Nanobody variants against a tetratricopeptide repeat protein

The target is a tetratricopeptide repeat protein from Hallella; the sequence shown may be a single domain of it.

Target sequence: MTTSTNHGASASNAAHAYEPDLARSYNNLANLYRDTQRFTESEKMYKAALEIRKRLAEANPQAYEPVLADSYCNLAILYYDTQRFNESEDMYNAALAIRERLGIEQPR

Starting nanobody, 116 residues, numbered here sequentially along the chain: EVKLVESGGGLVQPGGSLRLSCAASGSGAYLFKMGWYRQTPGKQRDLVADIRVAGGTKYGDSVKGRFTISRDNTKNTVYLQMNSLKPEDTAVYYCYGEDFSGRTYWGQGTQVTVSS

Structure prediction before any mutation:
Amino acid sequence: MTTSTNHGASASNAAHAYEPDLARSYNNLANLYRDTQRFTESEKMYKAALEIRKRLAEANPQAYEPVLADSYCNLAILYYDTQRFNESEDMYNAALAIRERLGIEQPR
Amino acid sequence: EVKLVESGGGLVQPGGSLRLSCAASGSGAYLFKMGWYRQTPGKQRDLVADIRVAGGTKYGDSVKGRFTISRDNTKNTVYLQMNSLKPEDTAVYYCYGEDFSGRTYWGQGTQVTVSS
């Protein structure tokens, strides 16, 4: 079977216009689900935002690594709220690794 | 805003023990790391101990083996058990916390004095 590879614009080009807003909307919905103790739905929405922000940060790290770190922190909070403390720490360590690349100063 | 409140300081003889507590309260009191620094006049604050949300700990070299840090995540409270106290442990002890946004918080400090 022979198939043509699509080199044209895809989600990476056109999707940049709407994907940041979509990720923000998923994040806001996840917050609402967490606040109303719908933890499974909350996790699903935070992860949806996270996956969008991973793609955005791969394409443009300077623009999107800060919000990617925020998505990791939001999951860390959810996992804290649900007493999943190892997963909470893992998510925050991912956020911290990003912030260290961006040059955030450590407390002294 | 997160507020940290320390308790448990005081005067103790060398070789004695004290237990410090620090409770975090307020909207958004989700703390990845909690612990203590201490400060003597004219010096910067030095790490005494901290503990992360999953229970990993770090101790300053001068307190290893004598001090034990623990936390109760359901109460957002951290404890420092200080045994075998020495005069050089005399300082103001500040509770410290770092939330999941990387923002840091300090308590008001509690005096620990180790003297005959």
């Amino acid at each position: 079977m022979t198939t043509s590879t699509n080199h044209g614009a895809s989600a990476s080009n056109a999707a940049h216009a709407y994907e940041p807003d979509l990720a923000r909307s998923y994040n806001n919905l996840a917050n609402l689900y967490r606040d109303t103790q719908r933890f499974t739905e909350s996790e699903k929405m935070y992860k949806a935002a996270l996956e969008i922000r991973k793609r955005l940060a791969e394409a443009n790290p300077q623009a999107y690594e800060p919000v990617l770190a925020d998505s990791y922190c939001n999951l860390a909070i959810l996992y804290y709220d649900t007493q999943r403390f190892n997963e909470s720490e893992d998510m925050y360590n991912a956020a911290l690794a990003i912030r260290e690349r961006l040059g955030i100063e450590q407390p002294r | 805003e997160v507020k940290l409140v320390e308790s448990g300081g005081g005067l103790v003889q060398p070789g004695g023990s004290l237990r410090l507590s620090c409770a975090a309260s307020g909207s958004g009191a989700y703390l990845f790391k909690m612990g203590w620094y201490r400060q003597t006049p004219g010096k910067q604050r030095d790490l005494v101990a901290d503990i992360r949300v999953a229970g990993g700990t770090k101790y300053g070299d001068s307190v290893k083996g004598r001090f034990t840090i623990s936390r109760d995540n359901t109460k957002n409270t951290v404890y420092l058990q200080m045994n075998s106290l020495k005069p050089e442990d005399t300082a103001v002890y500040y509770c410290y916390g770092e939330d999941f946004s990387g923002r840091t918080y300090w308590g008001q400090g509690t005096q620990v004095t180790v003297s005959s």

Every structure and every outcome on this page is computed rather than measured, so each statement about binding is a prediction drawn from models.

1. The first design makes a single swap, A54R, in CDR2 of the starting nanobody. The modelled interface deteriorates, and the parent sequence stays as it was. In the parent, the binder's A54 lies against N86 and E89 on a target helix, and its backbone hydrogen-bonds to E89. The model settles on no reliable placement for R54, so its new contacts are unknown. Arginine's positive charge could in principle suit the acidic E89, but its bulk probably costs more at a spot that an alanine fills closely.

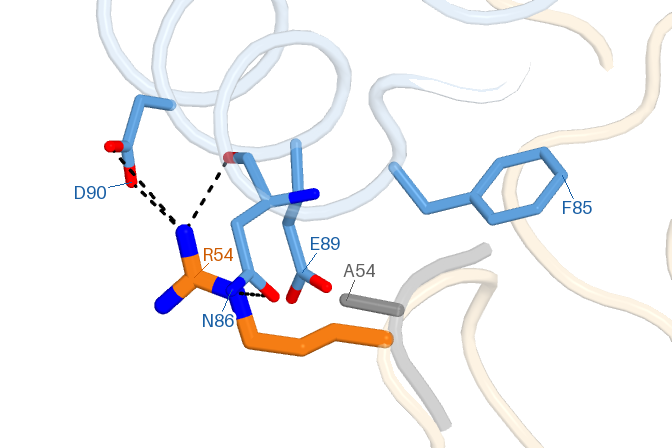
Close-up of A54R near target residues F85, N86, E89 and D90, with the old side chain in gray, the new one in orange and the target in blue. Each close-up shows one of several predicted models, with close polar atoms joined by dashes; only those that persist from model to model count as bonds in the text.

2. S101L changes a small polar residue in CDR3 to a larger greasy one. It is predicted to be strongly harmful, and the parent sequence is kept. The binder's S101 uses its backbone to hydrogen-bond to the target's R99, a contact that does not depend directly on the serine side chain. Where L101 would sit is not clear from the model. A likely problem is that leucine offers the charged R99 nothing polar in return.

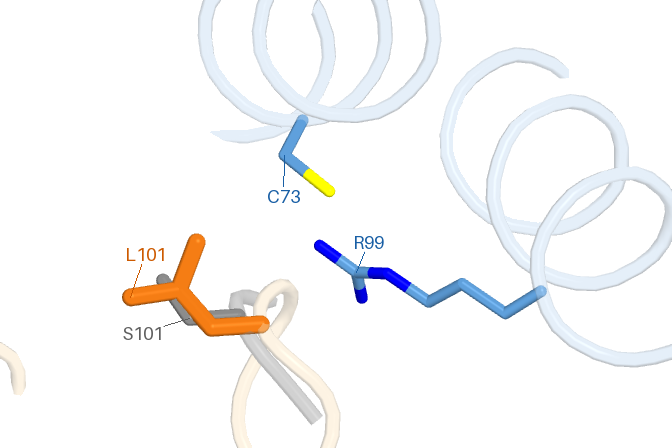
Close-up of S101L, laid onto the earlier design's pose, with target residues C73 and R99.

3. V53S + D99M pairs a CDR2 swap with one in CDR3. Together they are expected to reduce affinity greatly, and neither is carried forward. The binder's V53 nestles against Y80, F85 and E89 of the target, while D99 makes only slight contact with the target's Y92. Neither new side chain has a dependable modelled position. Serine is smaller and more polar than valine, so it probably covers Y80 and F85 less well, but the two swaps were made together and the loss cannot be assigned to either.

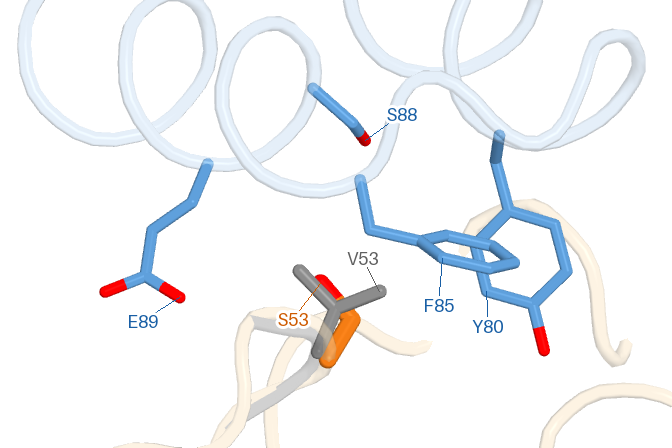
Close-up of V53S, laid onto the earlier design's pose, with target residues Y80, F85, S88 and E89.

4. F32L + F100V replaces two aromatic residues, one in CDR1 and one in CDR3, with smaller aliphatic ones. The modelled interface deteriorates badly, so both phenylalanines remain. In the parent, the binder's F32 rests on E89 and Y92 of the target, and F100 covers A76, I77, Y80 and Y92. The variant's pose is too uncertain to show what replaces those contacts. Losing aromatic surface next to the target's tyrosines is a plausible cause, though this design cannot say which swap matters more.

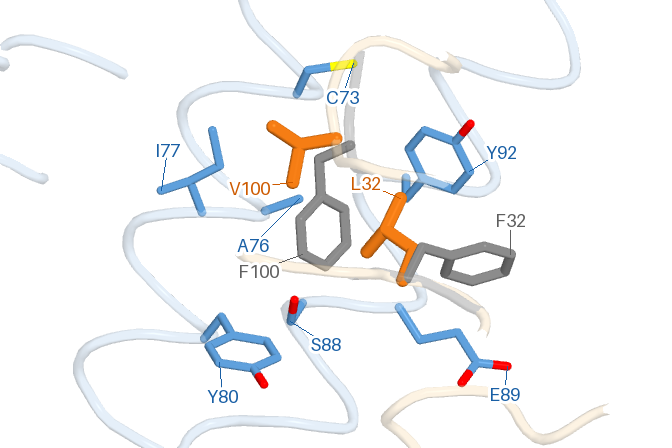
Close-up of F32L and F100V, laid onto the earlier design's pose, with target residues C73, A76, I77, Y80, S88, E89 and Y92.

5. S101F returns to CDR3 position 101, this time with an aromatic side chain. It is predicted to be very harmful, and S101 stays. The starting contact is again the backbone hydrogen bond from the binder's S101 to the target's R99, and the model gives F101 no trustworthy position. As with leucine, the added bulk and greasiness appear poorly suited to this place.

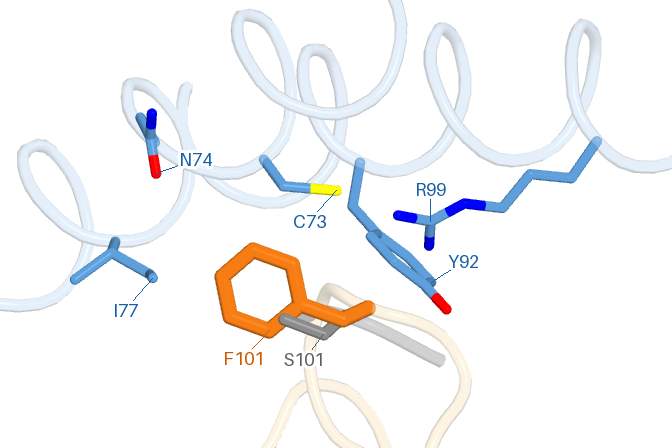
Close-up of S101F, laid onto the earlier design's pose, with target residues C73, N74, I77, Y92 and R99.

6. A54Q puts a longer, uncharged polar side chain at CDR2 position 54. This swap is expected to reduce affinity, and the parent sequence does not change. The binder's A54 packs against the target's N86 and E89 and bonds to E89 through its backbone; how Q54 would sit is left unresolved. Since glutamine carries no charge, size looks like the more probable difficulty here, as it may be for arginine.

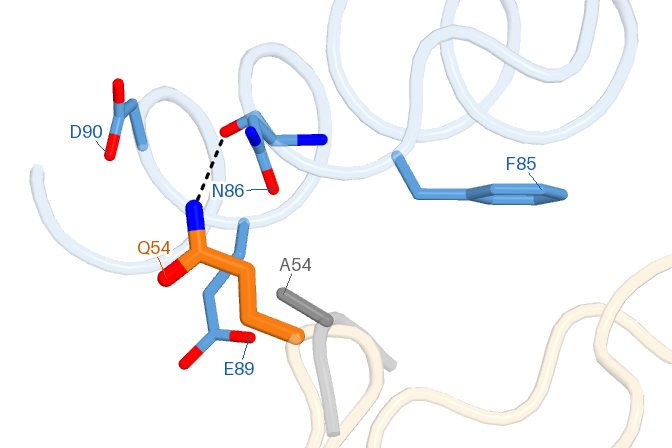
Close-up of A54Q with target residues F85, N86, E89 and D90.

7. F32H, in CDR1, keeps a ring at position 32 but makes it smaller and more polar. The modelled interface deteriorates sharply, and F32 is retained. The binder's F32 packs against E89 and Y92 of the target, whereas H32 has no well-defined pose. The likeliest reading is that an aromatic ring alone is not enough, and that the greasy character of phenylalanine matters beside Y92.

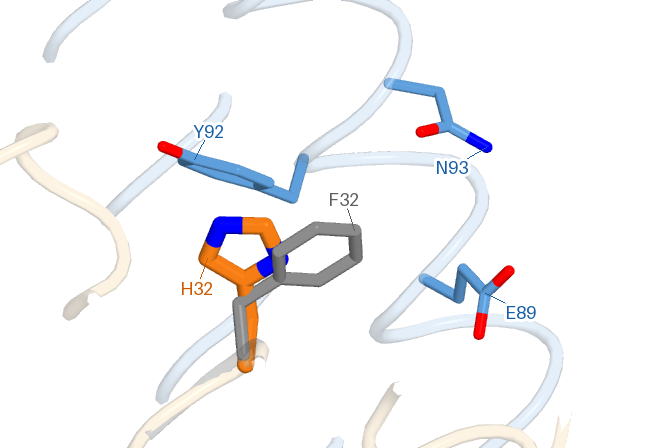
Close-up of F32H, laid onto the earlier design's pose, with target residues E89, Y92 and N93.

8. S101Y tests an aromatic ring that also carries a hydroxyl at CDR3 position 101. It is predicted to be severely harmful, so the serine is kept. The parent's contact is the backbone hydrogen bond from the binder's S101 to the target's R99, and the model cannot place Y101 with confidence. Keeping a hydroxyl evidently does not offset the large ring in the prediction, which again points to bulk as the probable trouble.

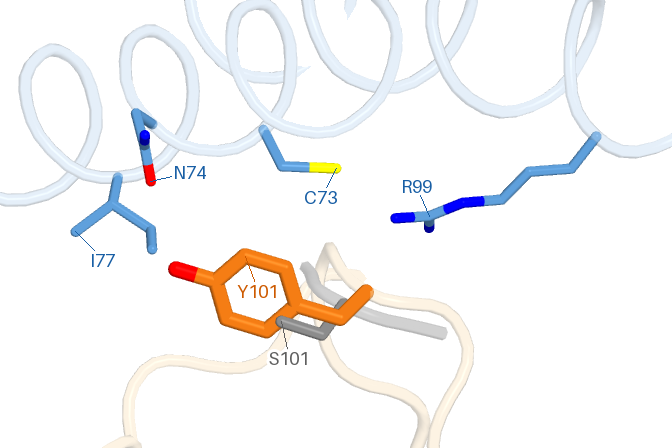
Close-up of S101Y, laid onto the earlier design's pose, with target residues C73, N74, I77 and R99.

9. F100N swaps the central aromatic residue of CDR3 for a small polar one. A large loss of affinity is expected, and F100 stays in the parent sequence. The binder's F100 covers a largely greasy patch of the target: A76, I77, Y80 and Y92. N100 has no clear modelled position, but a polar amide would be a poor substitute for a greasy ring on that patch.

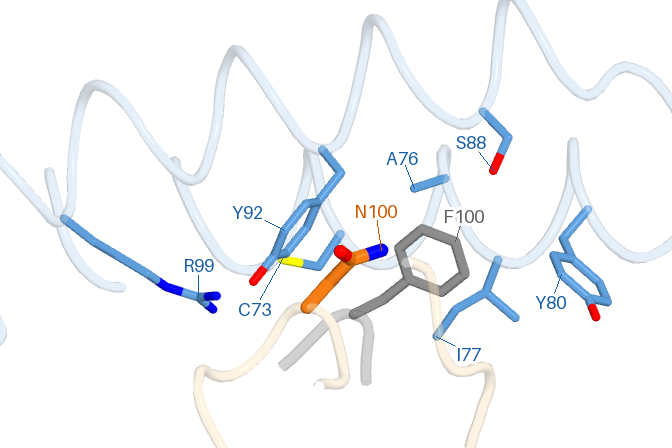
Close-up of F100N, laid onto the earlier design's pose, with target residues C73, A76, I77, Y80, S88, Y92 and R99.

10. A54L places a bulkier greasy side chain at CDR2 position 54. The modelled interface deteriorates heavily, and the alanine remains. The binder's A54 sits against N86 and E89 of the target, with its backbone bonded to E89, and no firm placement emerges for L54. Besides being larger, leucine brings a greasy side chain to two polar target residues, which may explain a steeper drop than with arginine or glutamine.

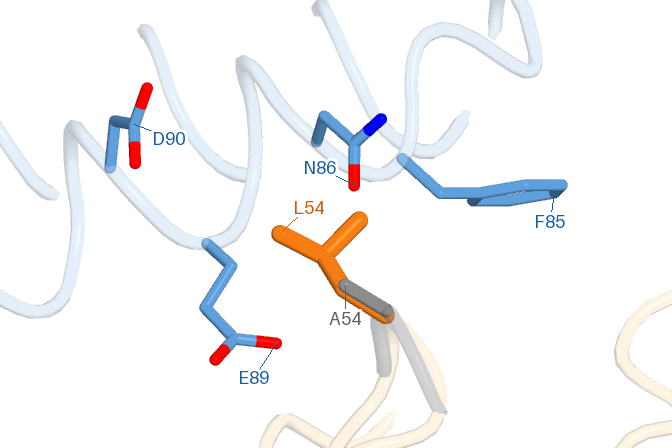
Close-up of A54L, laid onto the earlier design's pose, with target residues F85, N86, E89 and D90.

11. L31F + Y96L combines a CDR1 swap with a CDR3 swap. The pair is predicted to be helpful, and both swaps enter the parent sequence. The contacts say little about why. The binder's residue 31 only grazes the target's Y80, as leucine and as phenylalanine alike, while Y96 touches the target's P107 lightly and L96 has no lasting contact. The gain belongs to the pair, with no way to divide it.

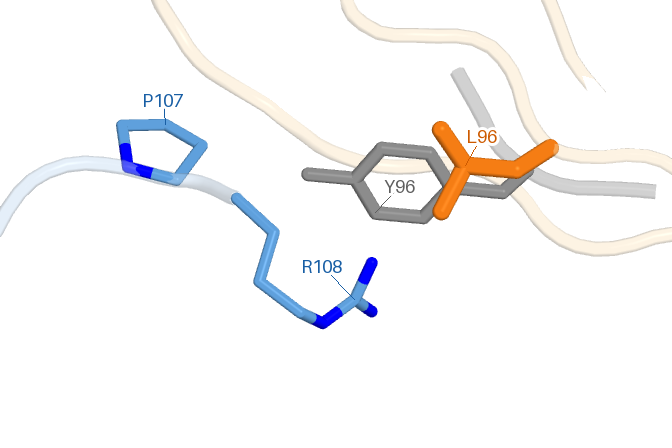
Close-up of Y96L with target residues P107 and R108.

12. S101K, made on the updated parent, gives CDR3 position 101 a long, positively charged side chain. The modelled interface improves, and K101 is carried forward. In this parent, the binder's S101 has only light contact with the target's Y92 and R99; K101 keeps those and adds equally light ones to I77 and Q106. Charge does not obviously account for the gain, since lysine and R99 are both positive. Lysine's long, polar chain may simply tolerate this edge better than a greasy one.

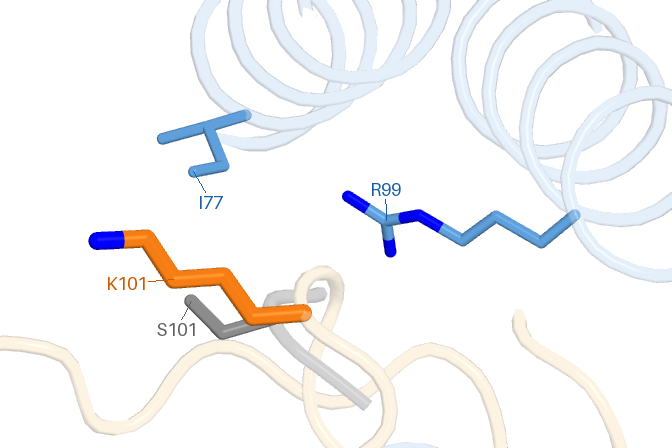
Close-up of S101K with target residues I77 and R99.

13. F31I exchanges the CDR1 phenylalanine for a branched aliphatic residue. It is expected to reduce affinity greatly, so F31 is kept. Both side chains merely graze the target's Y80, so the direct contact explains nothing. The differences lie elsewhere in the binder: framework N73 no longer packs against Y80, and G102 loses its backbone hydrogen bond to the target's Y92. Residue 31 may therefore act mainly by supporting the binder's own loops.

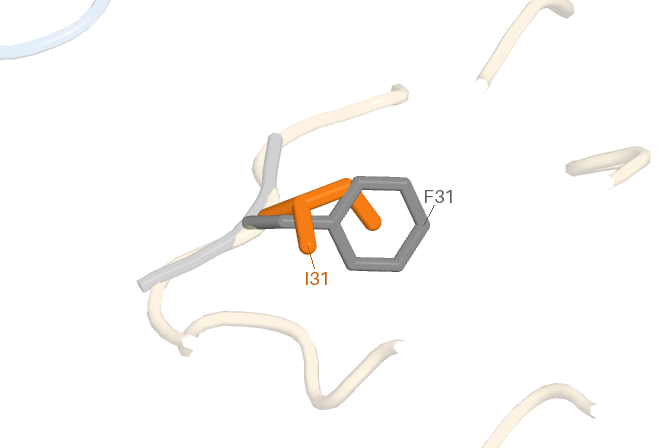
Close-up of F31I, where no target residue is close enough to be drawn.

14. Y30G removes an entire aromatic side chain from CDR1. This swap is predicted to be helpful, and G30 joins the parent sequence. On contacts alone that is surprising: the binder's Y30 packs against I77, Y80 and D81 of the target and hydrogen-bonds to D81, while G30 only brushes Y80. The listed contacts do not explain the gain; a contact visible in a model need not contribute favourably overall.

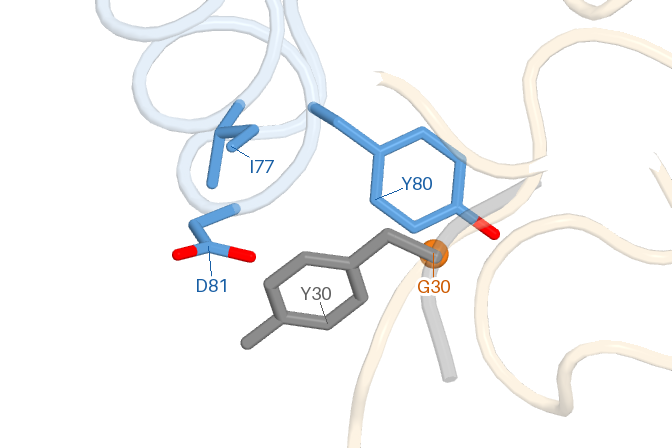
Close-up of Y30G with target residues I77, Y80 and D81.

15. D99E + K101W changes two nearby CDR3 residues. The modelled interface deteriorates severely, and both D99 and K101 stay. E99 touches the target's Y92 as lightly as D99 does. W101 gains real packing against D70, C73, N74 and I77 of the target, where K101 had only slight contacts, but the backbone hydrogen bond from the binder's G102 to Y92 disappears. The large ring may pull the loop away from its better arrangement, although the swaps are not separated.

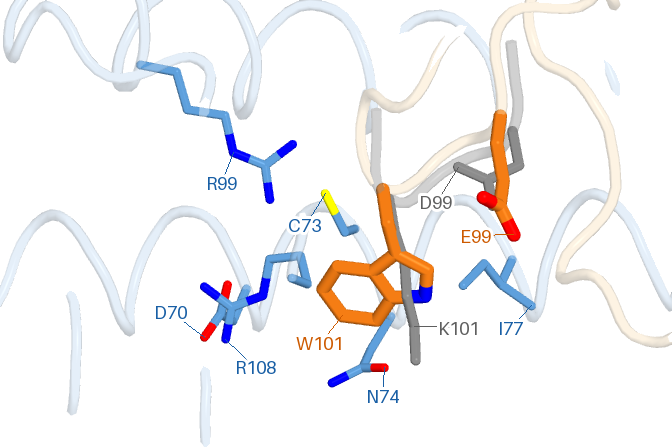
Close-up of D99E and K101W with target residues D70, C73, N74, I77, R99 and R108.

16. F100I offers a greasy but non-aromatic side chain at the centre of CDR3. It is predicted to be strongly harmful, leaving F100 in place. The binder's F100 covers A76, I77, Y80 and Y92; I100 packs only on C73 and Y92. Its backbone gains a hydrogen bond to the target's R99, yet the one from G102 to Y92 is lost. Greasiness alone seems insufficient here, probably because isoleucine lacks the flat aromatic surface of phenylalanine.

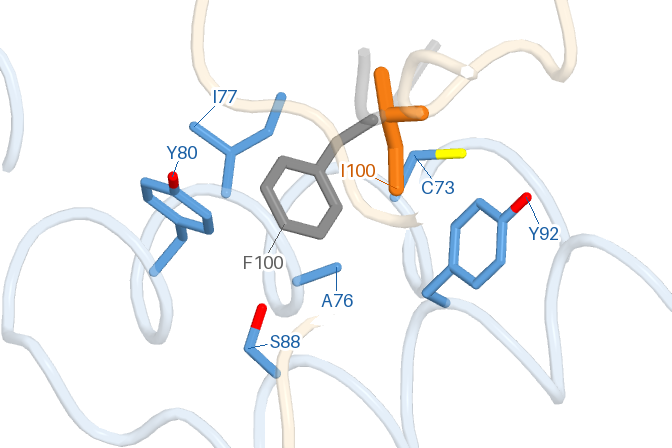
Close-up of F100I with target residues C73, A76, I77, Y80, S88 and Y92.

17. G30F restores an aromatic ring to CDR1 position 30, without tyrosine's hydroxyl. Affinity is expected to fall, and the glycine stays. F30 packs against the target's I77, Y80 and D81, where G30 hardly makes contact, so the swap adds contacts and still loses. The contacts do not show what offsets them.

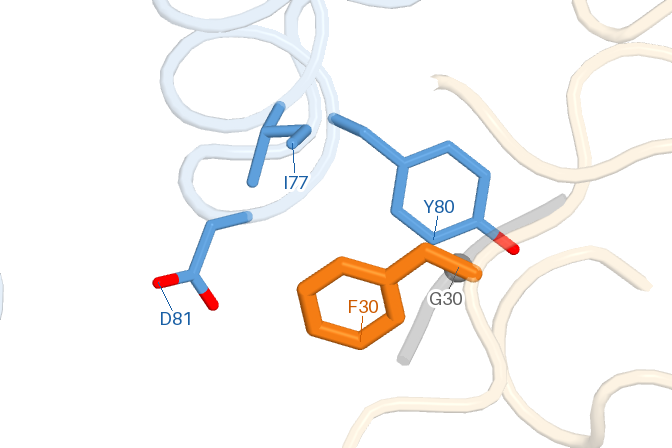
Close-up of G30F with target residues I77, Y80 and D81.

18. G30L tries an aliphatic side chain at the same CDR1 position. The modelled interface deteriorates markedly, and G30 is retained. L30 packs against the target's Y80, more than glycine manages, yet this does not help. The cause is not visible in the contacts, though a greasy side chain at this position again appears to cost more than it returns.

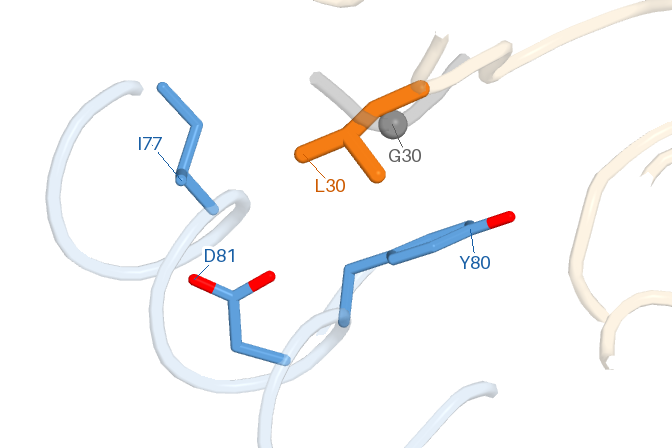
Close-up of G30L with target residues I77, Y80 and D81.

The overall best is the parent sequence with Y30G, L31F, Y96L and S101K, predicted to be far better than the starting nanobody, with a confident modelled interface: EVKLVESGGGLVQPGGSLRLSCAASGSGAGFFKMGWYRQTPGKQRDLVADIRVAGGTKYGDSVKGRFTISRDNTKNTVYLQMNSLKPEDTAVYYCLGEDFKGRTYWGQGTQVTVSS

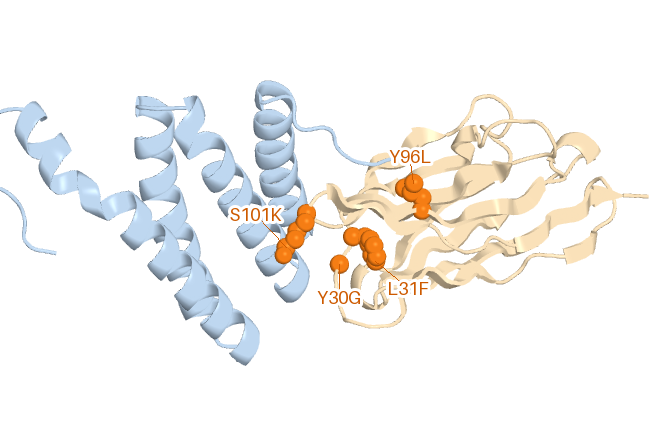
The whole final complex, with the target in pale blue, the binder in pale orange and the side chains that differ from the start as orange spheres.

What this target wants, according to the predictions, is a greasy aromatic core set among a few polar contacts. The binder's F100 covers A76, I77, Y80 and Y92, and the predictions favor keeping phenylalanine there: asparagine and isoleucine both fail, as does valine when paired with F32L. F32, against E89 and Y92, also looks best left alone, since histidine fails, as does leucine in that same pair.

Position 54 favors a small side chain beside N86 and E89; arginine, glutamine and leucine all do worse than alanine. V53 fits Y80 and F85, but the evidence against serine is clouded by D99M. At position 101, lysine is favored, while leucine, phenylalanine and tyrosine did poorly in the earlier parent, and tryptophan did poorly alongside D99E. At position 30, glycine is favored over tyrosine, phenylalanine and leucine, despite making less contact. F31 is favored over isoleucine, but the benefit of L31F cannot be separated from that of Y96L.

The hydrogen bonds from N73 and N76 to Y80, and from E98 and G102 to Y92, are also worth preserving, though no swap tested those binder residues directly. What to avoid is bulk at position 54, greasy side chains at 30 and 101, and the assumption that more contact means better predicted binding.